# Mutating a nanobody against a bacterial nucleotidyltransferase domain-containing protein

Target sequence: MLDENAIQEAASRLASAVRQPACIILFGSYARGSADEASDLDLLVVEESLEDKAGEYMRLRDALGGLTTGVDLLLLSRRDFERRRQVKGTMPHRAHHEGRVLYDSTA

Starting nanobody, numbered sequentially along the chain: EVQLVESGGGLVQPGGSLTLSCAASGFTVSSYFMAWYRQAPGKKRELVAYITTADDIGYMKSVKGRFTISRDNAKNSVYLQMNSLRAEDTAVYYCAAEKNIRGEYYWGQGTLVTVSS

This is the structural model for those sequences.
Amino acid sequence: MLDENAIQEAASRLASAVRQPACIILFGSYARGSADEASDLDLLVVEESLEDKAGEYMRLRDALGGLTTGVDLLLLSRRDFERRRQVKGTMPHRAHHEGRVLYDSTA
Amino acid sequence: EVQLVESGGGLVQPGGSLTLSCAASGFTVSSYFMAWYRQAPGKKRELVAYITTADDIGYMKSVKGRFTISRDNAKNSVYLQMNSLRAEDTAVYYCAAEKNIRGEYYWGQGTLVTVSS
Repeated sequence: MLDENAIQEAASRLASAVRQPACIILFGSYARGSADEASDLDLLVVEESLEDKAGEYMRLRDALGGLTTGVDLLLLSRRDFERRRQVKGTMPHRAHHEGRVLYDSTA
Repeated sequence: EVQLVESGGGLVQPGGSLTLSCAASGFTVSSYFMAWYRQAPGKKRELVAYITTADDIGYMKSVKGRFTISRDNAKNSVYLQMNSLRAEDTAVYYCAAEKNIRGEYYWGQGTLVTVSS
């Protein structure tokens, strides 16, 4: 199970890799305080725009290299996040309502 | 034993369509990050499309709007629908599965797609 230092290190690596205004949100069991040894770390990165979503995903994934446990990485444009966070039952909705912001350079 | 078996590759003319299939065994596709990669001769393997455990989908820029990844949990399979194929789409296509970014990573054997007149 990851401790807070490992969570902040993951966020710091992602924050250093982004090349535009971005928001990094912790959600899921770690955000709810219900994580166990089998839980993945759920992280959402919201960037202003995503023309090459698969390419950017790989770049962010490479930045997370060296961590010792699993990270479940989601990547959305700001437009997609704002649109989808209104839709109950989706991951963007859960991230918006239960998430903890780890990094925000959009302000 | 974890296995990923790709099928559906072949020779097609420019503008044509193909559907690639990836049948998984030894794990449940909905519990893994599932992806299609491709490798053209002399080039690096590149991520074409992915679908996460949270049903988030992403495409590389050059295939967005032409390719569609999907998952069928009942058949424990992942598909890549490829429309409006171009010569530059010629490559060996690989199905890949990953528990998480730093977890176990599995590859299929690949299926060749050739787009040529």

Every structure and every effect on binding here comes from a model, and none has been measured.

## Mutant 1: D55G

The binder's Asp55, in CDR2, has no lasting contact with the target. If the binder carried D55G, would its predicted binding get stronger?

Prediction: No, it would weaken sharply instead.

The model can no longer place the binder reliably. The contacts do not explain this, though glycine may make this version of the loop too flexible. The starting design remains the parent.

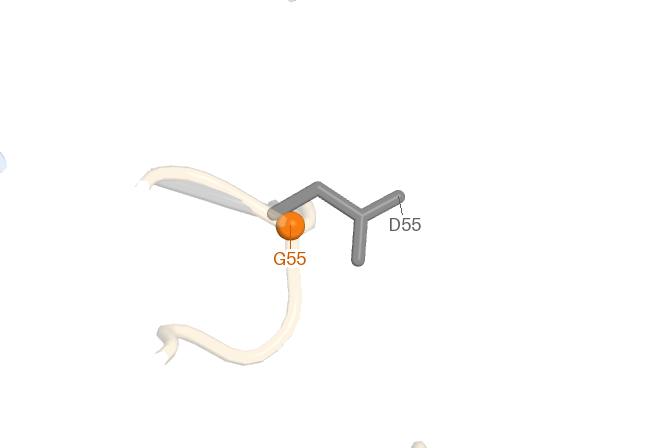
D55G laid onto the parent's pose, with the old side chain gray and the new residue orange; target residues would be blue, but none is close enough to draw. Here and below, any dashes link polar atoms that lie close in one sampled model; the text follows the consensus of the predictions, so the two can differ.

## Mutant 2: Y105Q

Consider Y105Q, which replaces a CDR3 tyrosine resting against target Arg61. Does it raise, lower, or preserve predicted binding?

Prediction: It raises it.

Gln105 only grazes Arg61. Elsewhere, binder Tyr37, Tyr50 and Arg102 gain contacts with target Met58, Lys53 and Gly70 respectively, while contacts with target Gly66, Asp72 and Leu74 are lost. Removing the ring may let the binder settle into a better position. This mutant becomes the parent.

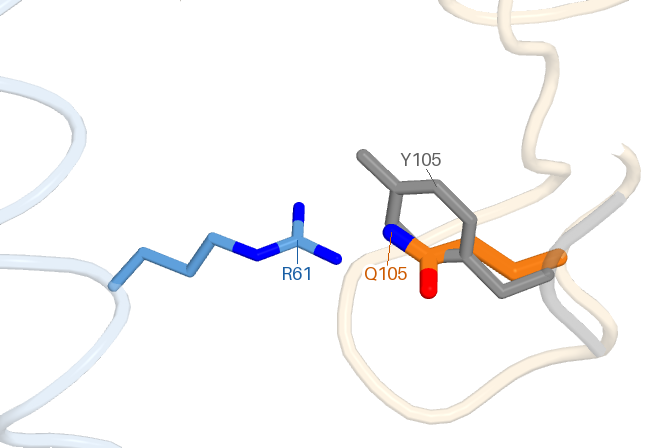
Y105Q beside target Arg61.

## Mutant 3: G58Y

Gly58, in CDR2, just brushes target Lys53 and Ala54. Should we expect G58Y to leave binding intact, or change it?

Prediction: Change it, much for the worse.

No dependable bound arrangement emerges. Glycine probably lets the two chains approach closely here, leaving no room for an aromatic ring. The parent keeps Gly58.

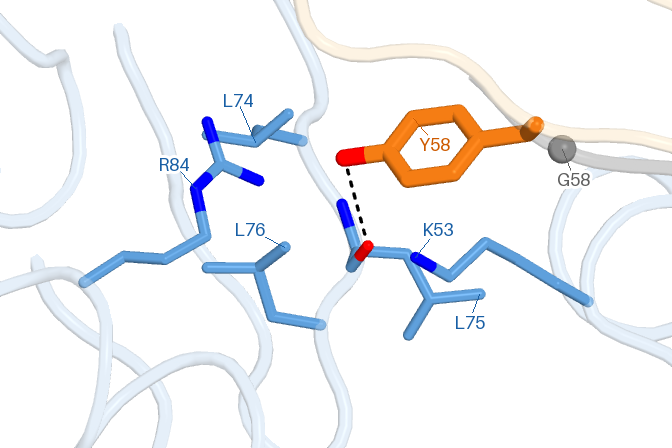
G58Y with target Lys53, Leu74, Leu75, Leu76 and Arg84.

## Mutant 4: T52Q

Thr52, in CDR2, lies against target Leu74. What is the impact of T52Q on modelled binding strength?

Prediction: Binding strength increases.

Gln52 hydrogen-bonds to the backbone of target Leu73, suggesting that its longer polar side chain can reach an exposed strand edge. Binder Asp55 also takes over from Asp56 in a salt bridge with target Arg84, and meets target Pro92. T52Q is carried forward.

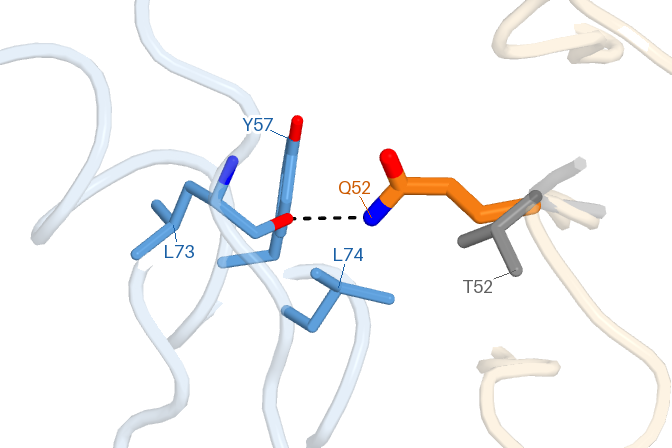
T52Q with target Tyr57, Leu73 and Leu74.

## Mutant 5: Q52Y

The parent's Gln52 now bonds to the backbone of target Leu73. If the binder carried Q52Y, would its predicted binding get stronger?

Prediction: No, it would weaken instead.

Tyr52 lies against target Asp72 and Leu74 and hydrogen-bonds to Asp72. However, the backbone bond is gone, and binder Arg102 no longer rests on target Thr68. The ring's new contacts apparently do not repay those losses, so Gln52 stays.

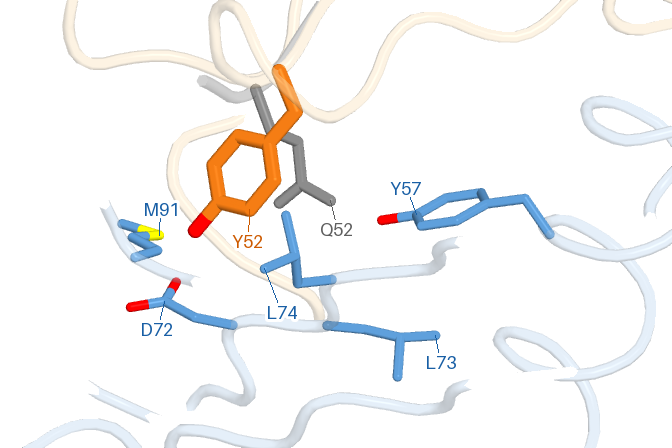
Q52Y with target Tyr57, Asp72, Leu73, Leu74 and Met91.

## Mutant 6: Q52D, D55G, I57P and I101V

In CDR2, Gln52 bonds to target Leu73, Asp55 contacts target Arg84 and Pro92, and the Ile57 backbone bonds to target Lys53. In CDR3, Ile101 touches target Arg61 and Leu73 and pairs backbones with Val71. Consider Q52D, D55G, I57P and I101V together. Do they raise, lower, or preserve predicted binding?

Prediction: They raise it.

Binder Asp52 rests on target Leu74, Gly55 has no stable partner, and Pro57 retains the backbone bond. Val101 keeps its backbone pairing, nestles among target Arg61, Leu64 and Val71, and adds a backbone hydrogen bond to Arg61. Binder Thr53 and Ala54 regain target Asp72 and Leu74, while binder Asp56 lets go of target Lys53, Leu74 and Leu75.

No single mutation can take the credit. D55G, very damaging alone in the starting design, is tolerated here, perhaps because proline stiffens the loop. All four pass into the new parent.

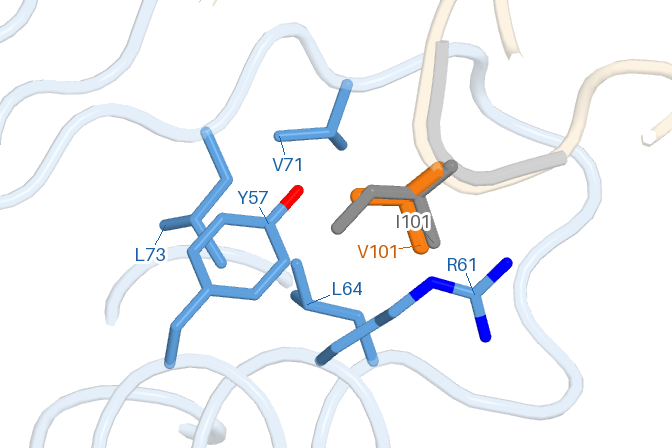
I101V with target Tyr57, Arg61, Leu64, Val71 and Leu73.

## Mutant 7: Q105R

Gln105, in CDR3, makes only glancing contact with target Arg61. Should we expect Q105R to leave binding intact, or change it?

Prediction: Leave it essentially intact.

Arg105 brings a second positive charge close to Arg61, yet at no clear cost. A flexible side chain at the rim may turn toward water and soften the repulsion. The parent keeps Gln105.

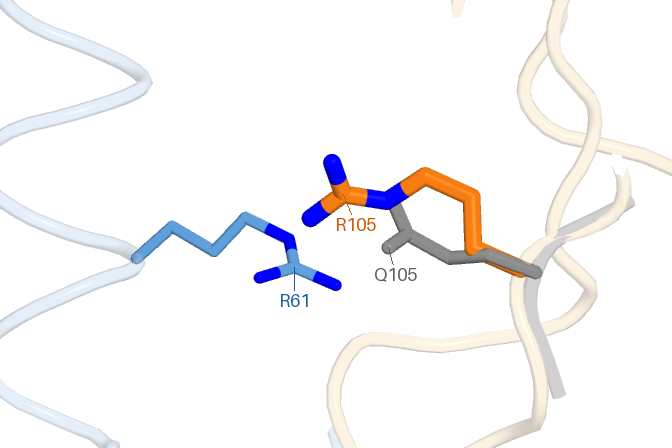
Q105R beside target Arg61.

## Mutant 8: Y50W

Tyr50, in CDR2, sits against Lys53, Ala54 and Tyr57 on a target helix. How does Y50W affect modelled binding strength?

Prediction: Binding strength decreases greatly.

The model finds no convincing complex. Tryptophan is still aromatic, but its double ring is probably too large for a space that tyrosine already fills. Tyr50 is retained.

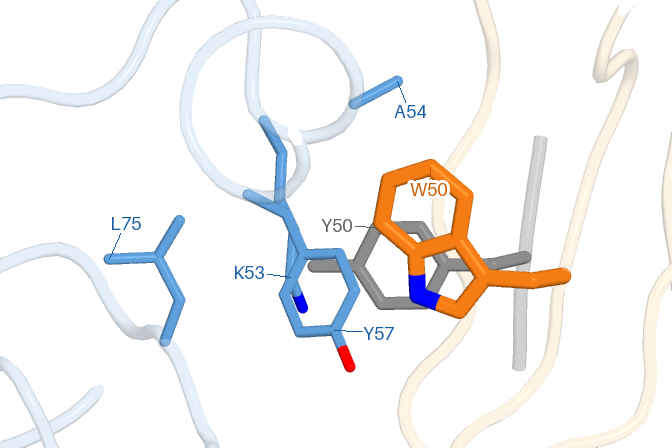
Y50W with target Lys53, Ala54, Tyr57 and Leu75.

## Mutant 9: D52S

The binder's Asp52 leans on Leu74 in a target strand. If the binder carried D52S, would its predicted binding get stronger?

Prediction: No, it would become far weaker.

Ser52 hardly reaches Leu74. Serine is both shorter and uncharged, and this mutant cannot tell us which difference matters. The parent is unchanged.

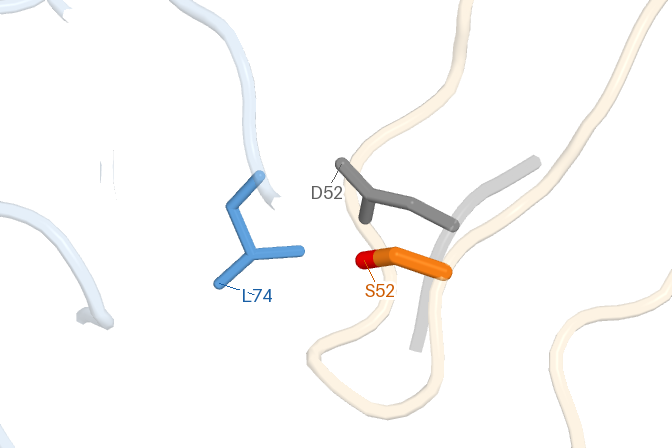
D52S beside target Leu74.

## Mutant 10: R102N

Arg102, in CDR3, lies along target loop residues Thr68 and Thr69 and hydrogen-bonds to the Thr68 backbone. Consider R102N. Does it raise, lower, or preserve predicted binding?

Prediction: It roughly preserves it.

Asn102 bonds instead to the backbones of target Leu67 and Thr69, and binder Val101 picks up target Leu73. The loop seems content with a hydrogen-bonding partner, charged or not. Arg102 stays in the parent.

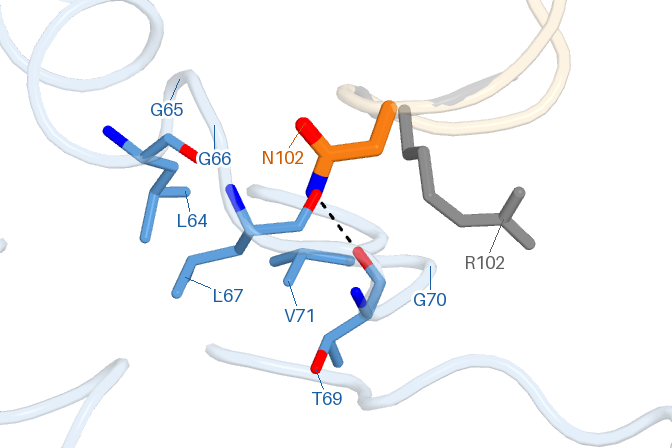
R102N with nearby target residues, including Leu64, Leu67, Thr69 and Val71.

## Mutant 11: Y59A

Tyr59, in CDR2, makes backbone-to-backbone hydrogen bonds with target Lys53 and Ala54. Should we expect Y59A to leave binding intact, or change it?

Prediction: Change it, severely for the worse.

Ala59 loses the pairing and only skims target Ala54. Binder Met60 gains contact with target Ala54 and Gly55, but binder Tyr37, Leu47 and Tyr50 each lose packing against the helix. Although the lost bonds belong to the backbone, the tyrosine side chain may be what holds that backbone in place. The mutation is dropped.

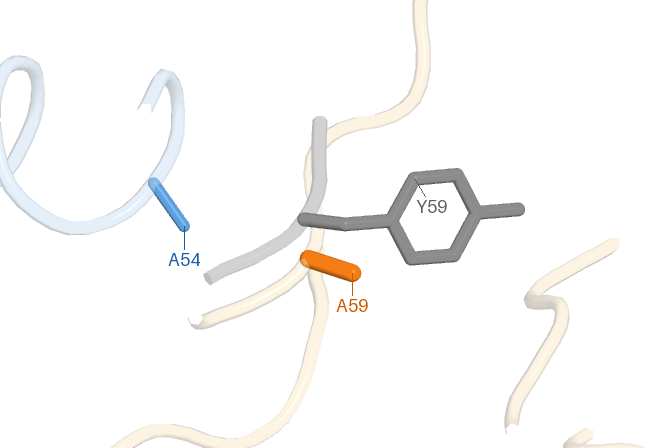
Y59A beside target Ala54.

## Mutant 12: G58E

The binder's Gly58 lies just within reach of target Lys53 and Ala54. What does G58E do to modelled binding strength?

Prediction: Binding strength falls steeply.

Glutamate could in principle pair with the lysine, but the binder loses any well-defined placement. Since tyrosine has the same effect, lack of space is the likelier cause than charge. Gly58 remains.

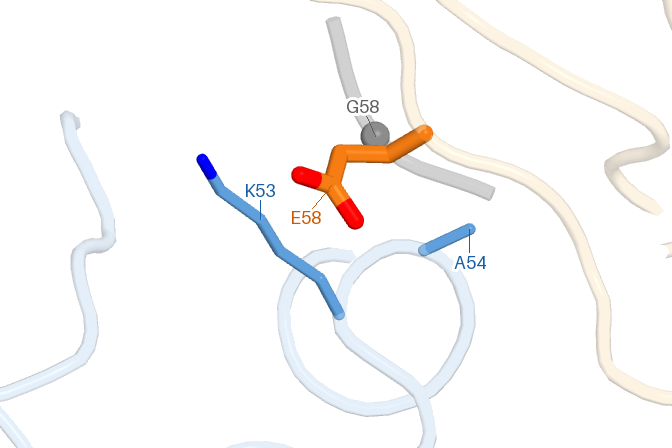
G58E with target Lys53 and Ala54.

## Mutant 13: D52N

Binder Asp52 contacts target Leu74, and asparagine offers nearly the same shape without the charge. If the binder carried D52N, would its predicted binding get stronger?

Prediction: No, it would weaken greatly.

Asn52 still rests on Leu74, while binder Arg102 loses its bond to the backbone of target Thr68. These contacts hardly explain so large a drop. Together with D52S, the result suggests that the carboxylate matters in this parent, perhaps by shaping the loop or attracting target Lys53. Asp52 is kept.

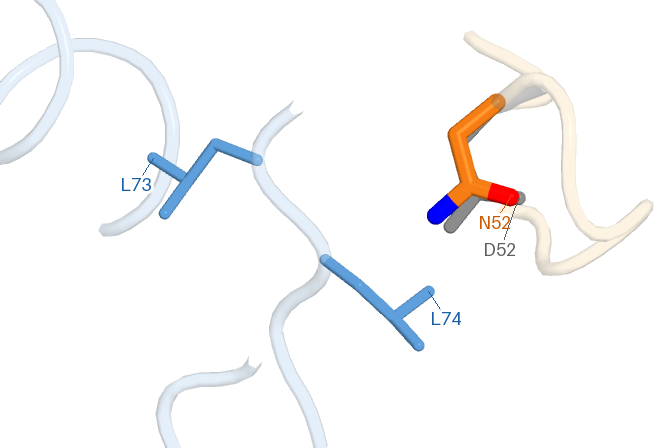
D52N with target Leu73 and Leu74.

## Mutant 14: T53N, G58W, N100K and R102L

In CDR2, Thr53 hydrogen-bonds to target Asp72, and Gly58 grazes target Lys53 and Ala54. In CDR3, Asn100 bonds to target Asp40 and touches Gly70, while Arg102 engages target Thr68 and Thr69. Consider T53N, G58W, N100K and R102L together. Do they raise, lower, or preserve predicted binding?

Prediction: They lower it drastically.

The complex is too uncertain to assign contacts. Tryptophan at the apparently cramped position 58 is a natural suspect, but the other mutations also replace hydrogen-bonding side chains, so the blame cannot be divided. None is kept.

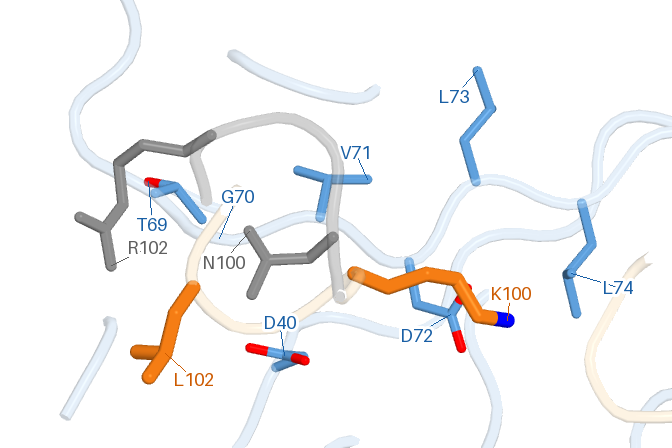
N100K and R102L laid onto the parent's pose, with target Asp40 and Thr69 through Leu74.

## Mutant 15: D52L, G58K, E98D and N100S

In CDR2, Asp52 touches target Leu74, and Gly58 sits by target Lys53 and Ala54. In CDR3, Glu98 forms a salt bridge with target Arg61, and Asn100 bonds to target Asp40. Should we expect D52L, G58K, E98D and N100S to leave binding intact, or change it?

Prediction: Change it, very much for the worse.

The model cannot settle on a binding mode. Positions 52 and 58 are already sensitive to single mutations, and the shorter CDR3 side chains may fall short of their partners, though no effect is isolated. The parent stands.

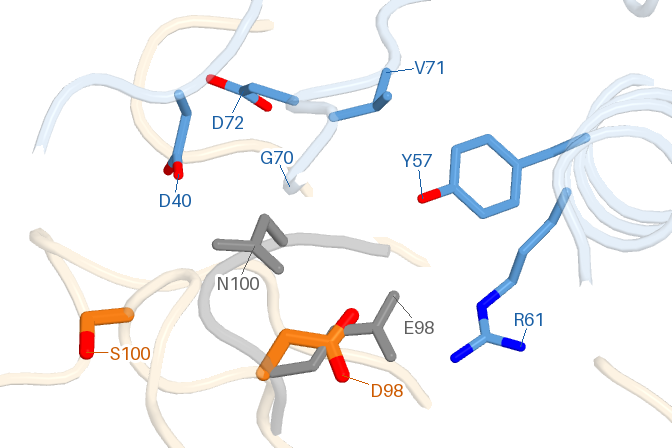
N100S and E98D laid onto the parent's pose, with target Asp40, Tyr57, Arg61 and Gly70 through Asp72.

## Mutant 16: F33Y, D56Y, Y59E and R102K

Phe33, in CDR1, rests on target Tyr57. Binder Asp56 forms a salt bridge with target Arg84, Tyr59 pairs backbones with target Lys53 and Ala54, and Arg102 bonds to target Thr68. What is the impact of F33Y, D56Y, Y59E and R102K on modelled binding strength?

Prediction: Binding strength decreases.

Binder Tyr33 adds hydrogen bonds to target Asp72 and the Leu73 backbone, Tyr56 lies on target Arg84, Met91 and Pro92, and Lys102 runs along target Thr68 to Gly70. But the Arg84 salt bridge and Thr68 bond disappear, and binder Glu59 pairs only with target Ala54. The losses presumably outweigh the gains, and the set is discarded.

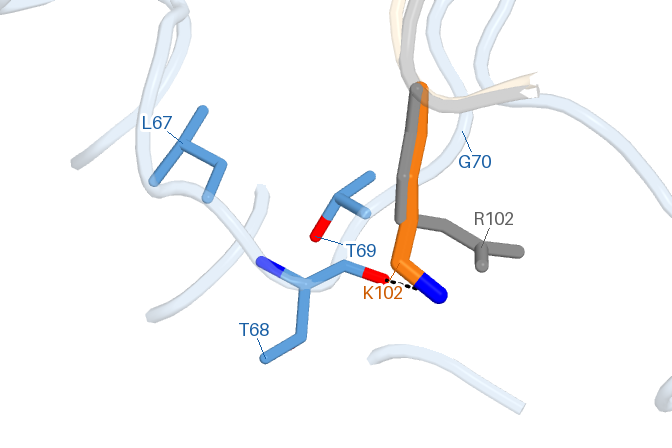
R102K with target Leu67, Thr68, Thr69 and Gly70.

## Mutant 17: Q105Y

Binder Gln105 scarcely meets target Arg61. If the binder carried Q105Y, restoring the original residue, would its predicted binding get stronger?

Prediction: No, it would weaken instead.

Tyr105 again presses on Arg61, and binder Arg102 gains contact with target Leu67. Glutamine thus outperforms tyrosine in two backgrounds. Possibly the ring constrains Arg61, which also serves binder Glu98 and Val101. Gln105 stays.

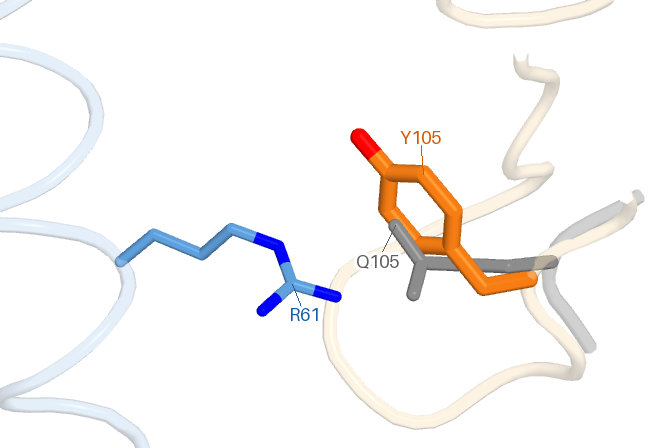
Q105Y beside target Arg61.

## Mutant 18: F33N, Y50I, T53K and Y59D

Binder Phe33 and Tyr50 both contact target Tyr57, binder Tyr50 and Tyr59 engage target Lys53 and Ala54, and binder Thr53 bonds to target Asp72. Consider F33N, Y50I, T53K and Y59D together. Do they raise, lower, or preserve predicted binding?

Prediction: They lower it by a wide margin.

Binder Asn33 hydrogen-bonds to target Tyr57, and the new binder Lys53 forms a salt bridge with target Asp72. However, binder Ile50 misses target Lys53, and Asp59 and Pro57 lose their backbone bonds to the target. New polar contacts seem a poor exchange for aromatic packing and backbone pairing, though the mutations cannot be judged separately. None is adopted.

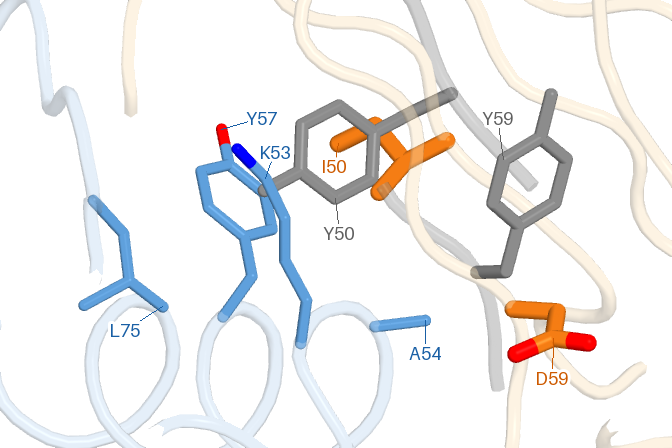
Y50I and Y59D with target Lys53, Ala54, Tyr57 and Leu75.

## What this target wants from a binder

The best design is mutant 6, predicted to bind far better than the starting nanobody. Relative to that start, it carries T52D, D55G, I57P, I101V and Y105Q.

Final sequence: EVQLVESGGGLVQPGGSLTLSCAASGFTVSSYFMAWYRQAPGKKRELVAYIDTAGDPGYMKSVKGRFTISRDNAKNSVYLQMNSLRAEDTAVYYCAAEKNVRGEQYWGQGTLVTVSS

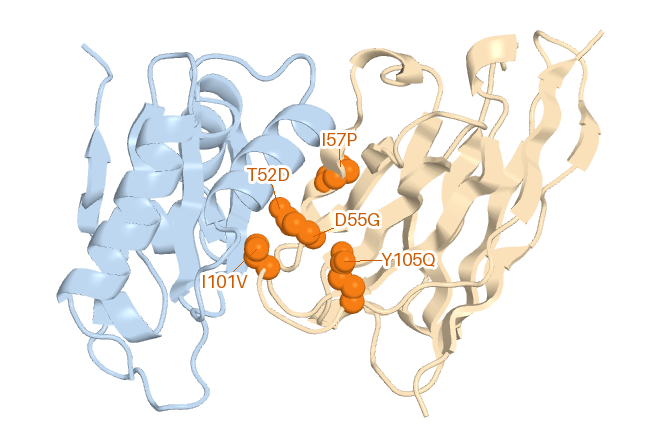
The final complex, with the target pale blue, the binder pale orange and the side chains that differ from the start as orange spheres.

Against the target helix bearing Lys53, Ala54, Tyr57 and Met58, the predictions favor close aromatic and hydrophobic packing from binder Phe33, Tyr37, Leu47 and Tyr50. They also favor glycine at binder position 58, apparently for clearance, and tyrosine at 59, where the backbones pair.

Along the target strand from Val71 to Leu74, the favored binder offers a carboxylate at 52, a hydrogen-bonding threonine at 53 and a compact hydrophobic valine at 101, although valine's own contribution is not isolated. Around these, binder Asp56, Lys61 and Glu98 complement the charges of target Arg84, Glu51 and Arg61, and binder Asn100 bonds to target Asp40. There is more freedom at binder position 102, which accepts arginine or asparagine, and at 105, which accepts glutamine or arginine.

The predictions argue against adding bulk at binder positions 50 and 58, trimming Tyr59, neutralizing Asp52, placing tyrosine at 105, or introducing Gly55 without its accompanying mutations. Overall, they favor preserving a close fit and backbone hydrogen bonds over simply adding contacts.